# Substitutions in a minibinder against a bacterial response regulator

The target was a bacterial response regulator containing a CheY-like receiver domain and an AraC-type DNA-binding domain.

Target sequence: MRALIVDDDFYSRSFLEYILHPYARCDVAVNGEDAVMVFKRALEAGEPYALVFMDLLMPVIDGPRALNEIREIEKDFGLDADGRCKIVITSVLEDGEETHNAMYLGGATSFLQKPVDEKSILAELTRLGCITPEAES

Starting binder sequence: SKSPAEYAAELKQKFAKQLVADFQDPKYADMVQAGLDILASDDPDWFQKLYDLTRELQKQVKADEAAAQ

A model of the two together, with the target as the first chain:
Amino acid sequence: MRALIVDDDFYSRSFLEYILHPYARCDVAVNGEDAVMVFKRALEAGEPYALVFMDLLMPVIDGPRALNEIREIEKDFGLDADGRCKIVITSVLEDGEETHNAMYLGGATSFLQKPVDEKSILAELTRLGCITPEAES
Amino acid sequence: SKSPAEYAAELKQKFAKQLVADFQDPKYADMVQAGLDILASDDPDWFQKLYDLTRELQKQVKADEAAAQ
């Protein structure tokens, strides 16, 4: 599957790439505008991202707006809830207005509170049906 | 395609290079060295520990830059 990592921090994005590399081909977007552009181009090319990871702690990324725009692109392309990508948010923010907006507007599929580890990330992706234990190789 | 061990070794090299490049001020030398020591270790939690250390480094750099104004 294809995965898009939206994070402008080298260390955070390298962490996710390390965990995901057995399961996915990862591309990187360093801000919300690039993420939307890359996502749209992949969808139009018939090679959509199945998974998007987004860190909301980086205000420069404008994560909530980018998330909403990705969902609008999928809607405009005719995808419903079953055909759209899985969007996983990683953040130290717990239950806040930012988390509520992401989940309420149907933008985010899941939320992982930091600190996260490999086990927690893989367990959540398995729960969402993005990976299976046999598929990690 | 790369095995998990090969990917980890390449990533450790990239991390070490990036740590030295990003945090060159001598006042961060102890934390940078701690990161390099983590990368040289066989600690199974090396990646998470390195991630947490780099976030603390970035936080301290930001605080120091604000204080210098």

All structures and binding outcomes here were predicted from computer models, and none was measured.

Round 1. With T54I, the binder was predicted to hold the target much as before. Binder Thr54, in helix 3, lay against target Tyr11, and isoleucine did the same. Both side chains branch at the beta carbon, and trading a hydroxyl for more hydrocarbon apparently added little. The starting design remained the running best.

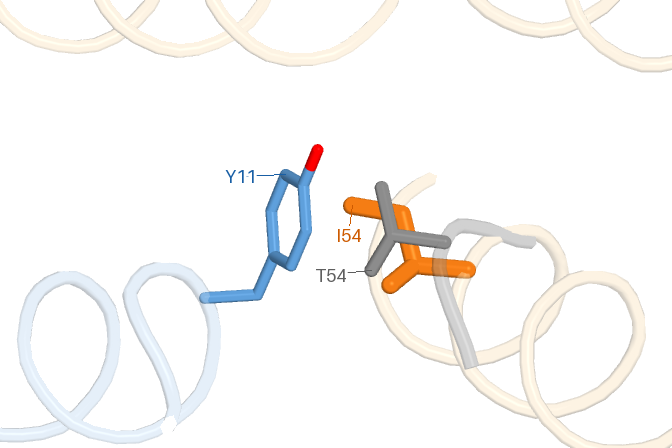
T54I beside target Tyr11, with the old side chain in gray, the new in orange and target residues in blue. Dashes in these pictures mark polar contacts in a single prediction; the text follows the consensus of the predictions, so the two can differ.

Round 2. Predicted affinity after R55V stood above that of the running best. Binder Arg55, in helix 3, had placed its positive charge near target Lys114, whereas valine rested against target Pro115. Exchanging a likely repulsion for a nonpolar contact could explain the gain. Binder Gln48 also acquired a hydrogen bond to the backbone of target Glu118. R55V was carried forward.

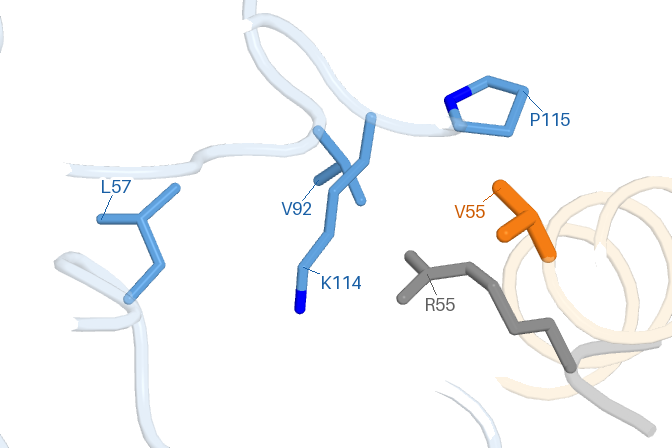
R55V among target Leu57, Val92, Lys114 and Pro115.

Round 3. The Q48L and Q58H variant, set against the running best, was predicted to bind far more weakly. In helix 3, binder Gln48 had hydrogen-bonded to the target backbone at Val116 and Glu118, and binder Gln58 to target Asp9. Leucine's side chain cannot make such bonds, but the variant could not be placed reliably on the target, and neither substitution could be blamed alone. Both were dropped.

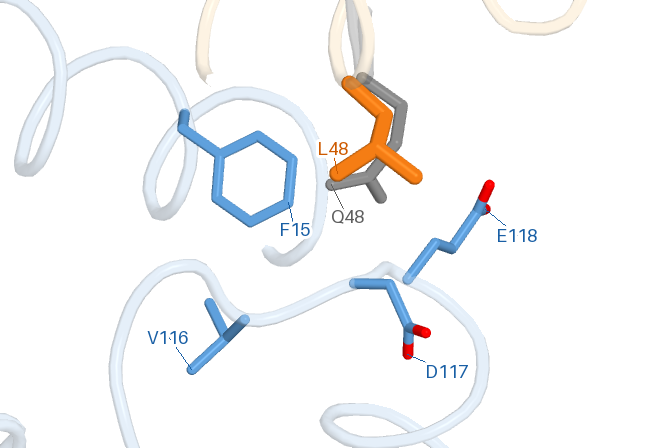
Q48L with target Phe15, Val116, Asp117 and Glu118.

Round 4. Placed in the running best, Q48N seemed unfavorable to predicted binding. Binder Gln48 had lain against target Phe15 and Asp117 while bonding to the nearby backbone; asparagine only grazed target Asp117 and Glu118. It offered the same amide on a chain one carbon shorter, suggesting that reach mattered as well as polarity. Glutamine stayed.

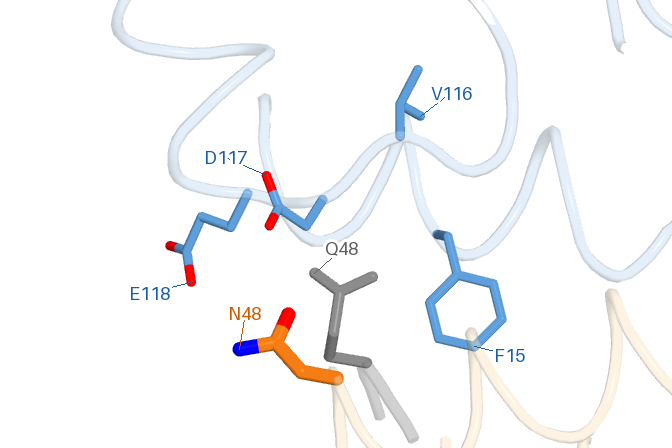
Q48N with target Phe15, Val116, Asp117 and Glu118.

Round 5. With D22L, the binder was expected to bind far less avidly. Binder Asp22, in helix 1, had formed a hydrogen bond with target Tyr11, whose hydroxyl is a natural partner for a carboxylate. Leucine's inability to accept that bond was a plausible cause, although the model gave no dependable arrangement to inspect. Aspartate was retained.

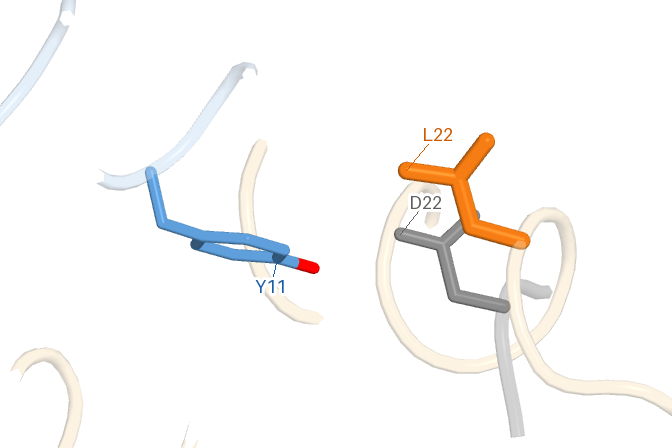
D22L beside target Tyr11.

Round 6. Computed affinity after Q18I fell below that of the running best. Binder Gln18, in helix 1, had touched target Phe10 and Tyr11 and made a backbone hydrogen bond to the latter. Isoleucine met both rings without that bond. Binder Phe23 also lost contact with target Tyr11, while binder Lys14 settled against target Phe10. The branched side chain may have shifted the helix's seating, and it was not kept.

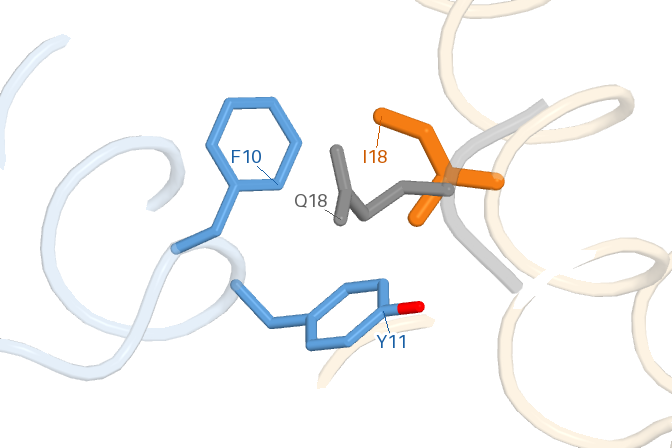
Q18I beside target Phe10 and Tyr11.

Round 7. Compared with the running best, the Q48L and V55A variant bound far more weakly in the prediction. The pair removed the binder amide that reached the target backbone and trimmed the side chain resting on target Pro115. No trustworthy bound structure emerged. Q48L had now appeared in two large losses, which cast suspicion on it without isolating it. Neither substitution was kept.

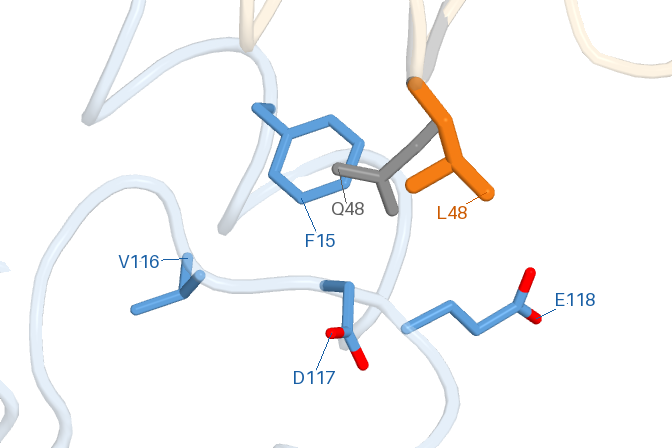
Q48L, with the variant laid onto the earlier design's pose, near target Phe15, Val116, Asp117 and Glu118.

Round 8. Together, F23I and T54F appeared unfavorable to modelled binding. Binder Phe23, in a loop, had leaned on target Tyr11, but isoleucine found no lasting partner. The new binder Phe54 reached target Asp9 and Tyr11, yet binder Leu19 and Tyr51 lost touch with that tyrosine, and binder Gln48 lost its bond to target Glu118. New contacts with target Lys114 and Val116 apparently did not compensate, and the pair was discarded.

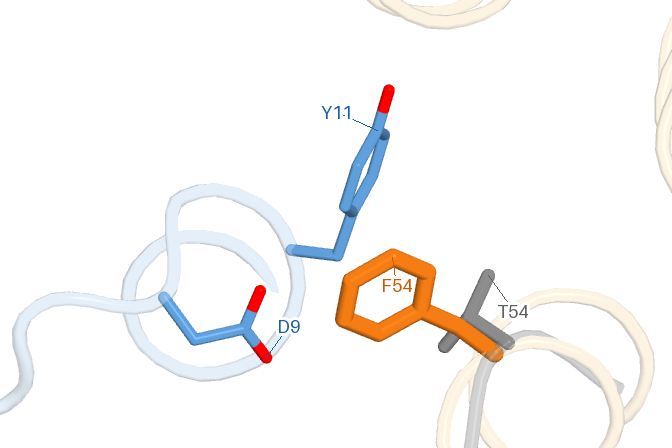
T54F beside target Asp9 and Tyr11.

Round 9. With K14E, the binder was predicted to bind about as avidly as before. Binder Lys14, in helix 1, only brushed target Phe10, as did glutamate. Reversing the charge probably mattered little because the side chain was so loosely engaged. The running best was unchanged.

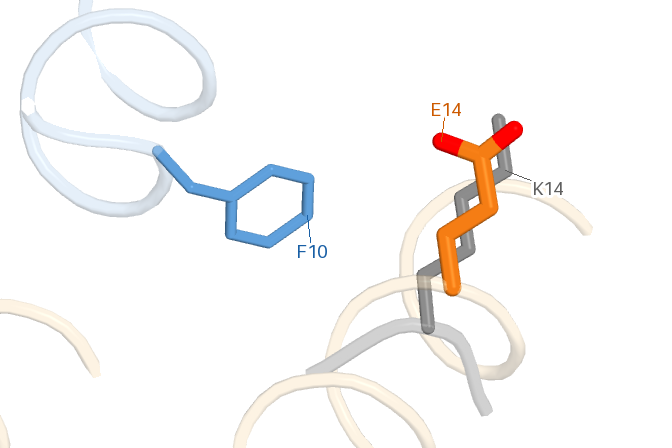
K14E near target Phe10.

Round 10. Expected affinity after K14S and F15K stood below that of the running best. Serine, like the lysine it replaced, scarcely met the target. Binder Phe15, in helix 1, had covered target Phe10, Tyr11 and Ser14; lysine kept the first, lost the second and hydrogen-bonded to the third. Binder Tyr7 and Leu11 also came away from target Tyr18. Loss of the aromatic ring seemed the likelier cause, though the pairing left this unproven. Neither substitution was retained.

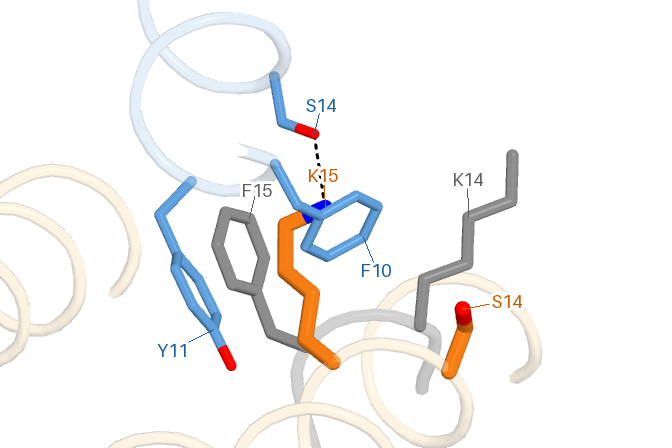
F15K and K14S with target Phe10, Tyr11 and Ser14.

Round 11. Against the running best, the F47M variant was predicted to bind far more tightly. Binder Phe47, in helix 3, had contacted target Ser14, Phe15 and Tyr18, while methionine touched only the aromatic residues. The contacts alone did not explain so large a gain, though a flexible, nonpolar chain may have fitted those rings more comfortably than a rigid one. F47M joined R55V in the running best.

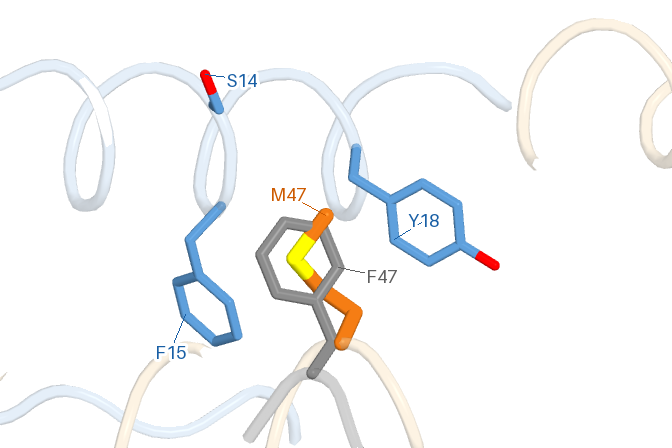
F47M with target Ser14, Phe15 and Tyr18.

Round 12. Introduced into the running best, D22V looked strongly unfavorable to predicted binding. The hydrogen bond from binder Asp22 to target Tyr11 disappeared, and valine made no persistent contact. Binder Trp46 lost target Tyr18, and binder Tyr51 lost target Tyr11. Together with D22L, this suggested that a hydrophobic side chain could not stand in for the polar bond. Aspartate stayed.

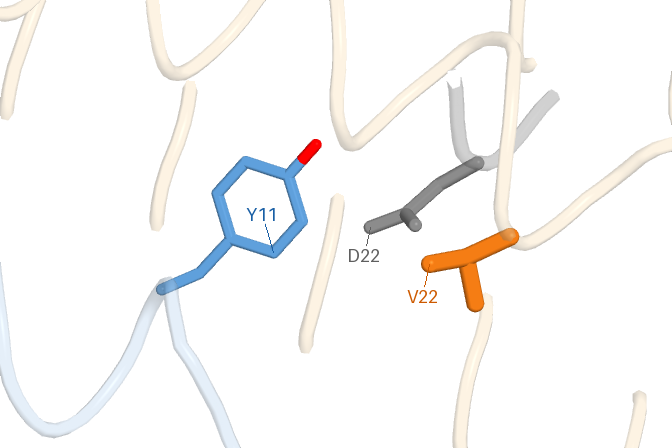
D22V beside target Tyr11.

Round 13. With L11Y and L50F, the binder was expected to bind more avidly. In helix 1, binder Leu11 had touched target Tyr18, and tyrosine extended that contact to target Ser14. In helix 3, binder Leu50 had lacked a stable partner, whereas phenylalanine reached target Tyr11. Binder Lys14 closed onto target Phe10, although binder Leu19 no longer nestled against target Tyr11. The larger rings may have filled spare room, and both were carried forward with shared credit.

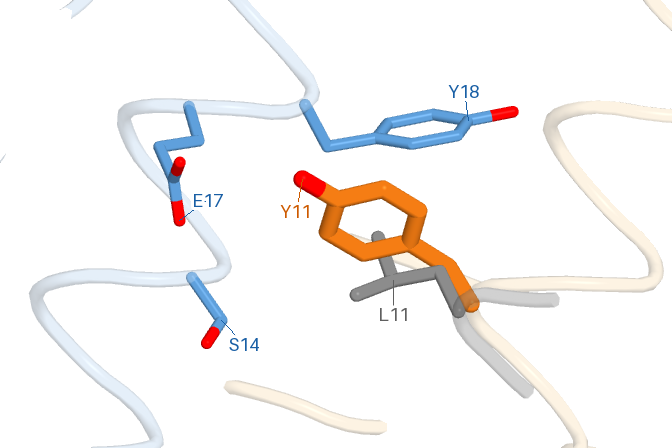
L11Y with target Ser14, Glu17 and Tyr18.

Round 14. Modelled affinity after Y11L and Y28T lay below that of the running best. Restoring leucine at binder position 11 preserved contact with target Tyr18 but gave up target Ser14, and binder Lys14 slipped off target Phe10. Binder position 28, in helix 2, had no regular target contact with either side chain. This pointed toward position 11, though an indirect effect of Y28T remained possible. Both tyrosines stayed.

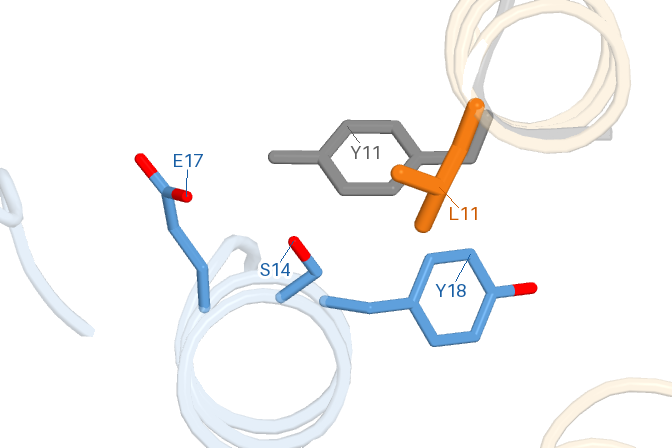
Y11L with target Ser14, Glu17 and Tyr18.

Round 15. The A8E and Y11V variant and the running best were predicted to bind about equally. Valine at binder position 11 kept target Tyr18 and lost target Ser14. In helix 1, binder Ala8 had rested on that same tyrosine, and glutamate hydrogen-bonded to it instead. The new bond may have offset the smaller side chain, or both changes may have mattered little. Neither was adopted.

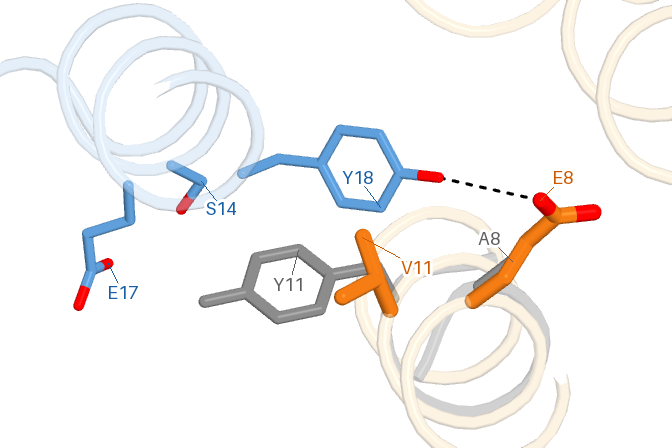
Y11V and A8E with target Ser14, Glu17 and Tyr18.

Round 16. In the running best, A8V and Q18R together seemed inconsequential for computed binding. Valine at binder position 8 touched target Tyr18 as alanine had. Arginine preserved binder Gln18's contacts with target Phe10 and Tyr11, including the backbone hydrogen bond, but brought a positive charge near target Arg13. Its long, flexible stem perhaps suited the site better than isoleucine had. The pair was not carried forward.

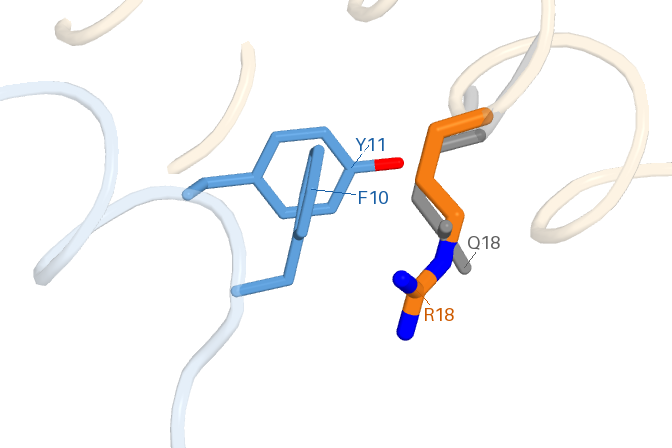
Q18R beside target Phe10 and Tyr11.

Round 17. With F15G, the binder was predicted to bind less avidly. Binder Phe15 had spread across target Phe10, Tyr11 and Ser14, whereas glycine hardly reached the two rings. This single substitution supported the value of the phenylalanine, although glycine can also destabilize a helix, so lost surface may not have been the only cost. Phenylalanine was retained.

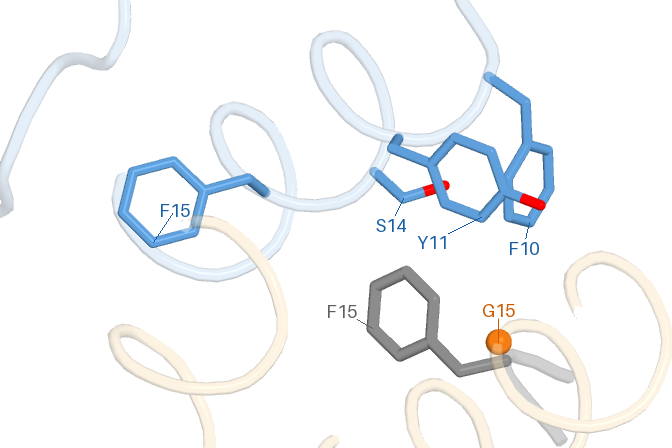
F15G with target Phe10, Tyr11, Ser14 and Phe15.

Round 18. Predicted affinity after T54V stood roughly level with that of the running best. Valine has nearly the shape of threonine and lay against target Tyr11 just as binder Thr54 had. As in round 1, the hydroxyl seemed dispensable, but removing it brought no clear benefit. Threonine stayed.

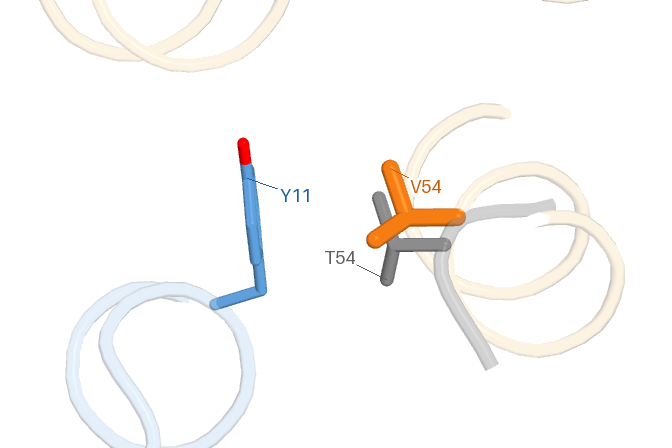
T54V beside target Tyr11.

Round 19. Set beside the running best, the K14I variant was expected to bind about the same. Binder Lys14 by now rested against target Phe10, and isoleucine maintained that contact. The hydrocarbon part of lysine probably served as well as a wholly nonpolar side chain. The substitution was not adopted.

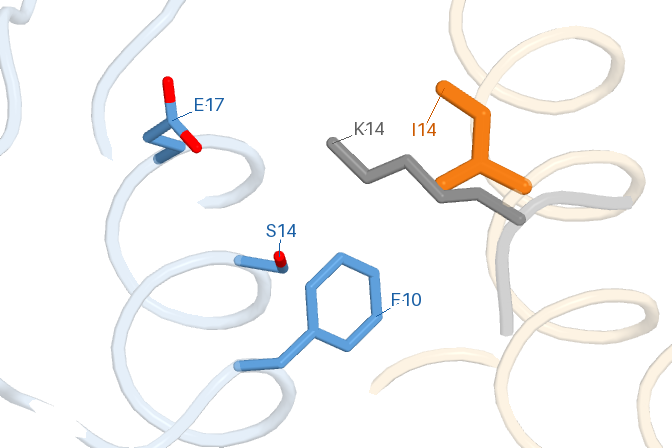
K14I with target Phe10, Ser14 and Glu17.

The best design overall was the one from round 13, carrying L11Y, F47M, L50F and R55V. Its interface was modelled with confidence, and its predicted binding was far better than that of the start.

Final binder sequence: SKSPAEYAAEYKQKFAKQLVADFQDPKYADMVQAGLDILASDDPDWMQKFYDLTVELQKQVKADEAAAQ

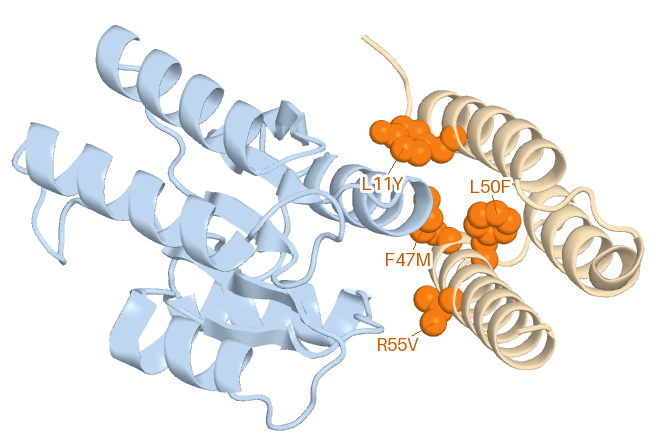
The final complex, with the target in pale blue, the binder in pale orange and side chains that differ from the start as orange spheres.

The predictions favored a binder whose helices 1 and 3 covered the target's aromatic residues Phe10, Tyr11, Phe15 and Tyr18. On the binder, that meant phenylalanine at position 15, flexible methionine at 47 and, as a pair, aromatic residues at 11 and 50. Binder Tyr7, Ala8 and Trp46 also met target Tyr18, while binder Phe23 and Tyr51 helped surround target Tyr11. Near target Lys114 and Pro115, neutral valine was preferred to arginine at binder position 55.

The predictions also favored two polar anchors: binder Asp22, bonded to target Tyr11, and binder Gln48, long enough to reach the target backbone at Val116 and Glu118. Binder Gln58 bonded to target Asp9, but its contribution was never isolated. Binder position 14 tolerated varied chemistry, and position 54 accepted threonine, valine or isoleucine. The binder changes to avoid, by these predictions, were hydrophobic replacements at 22, a shorter or probably a nonpolar side chain at 48, isoleucine at 18 and removal of the ring at 15.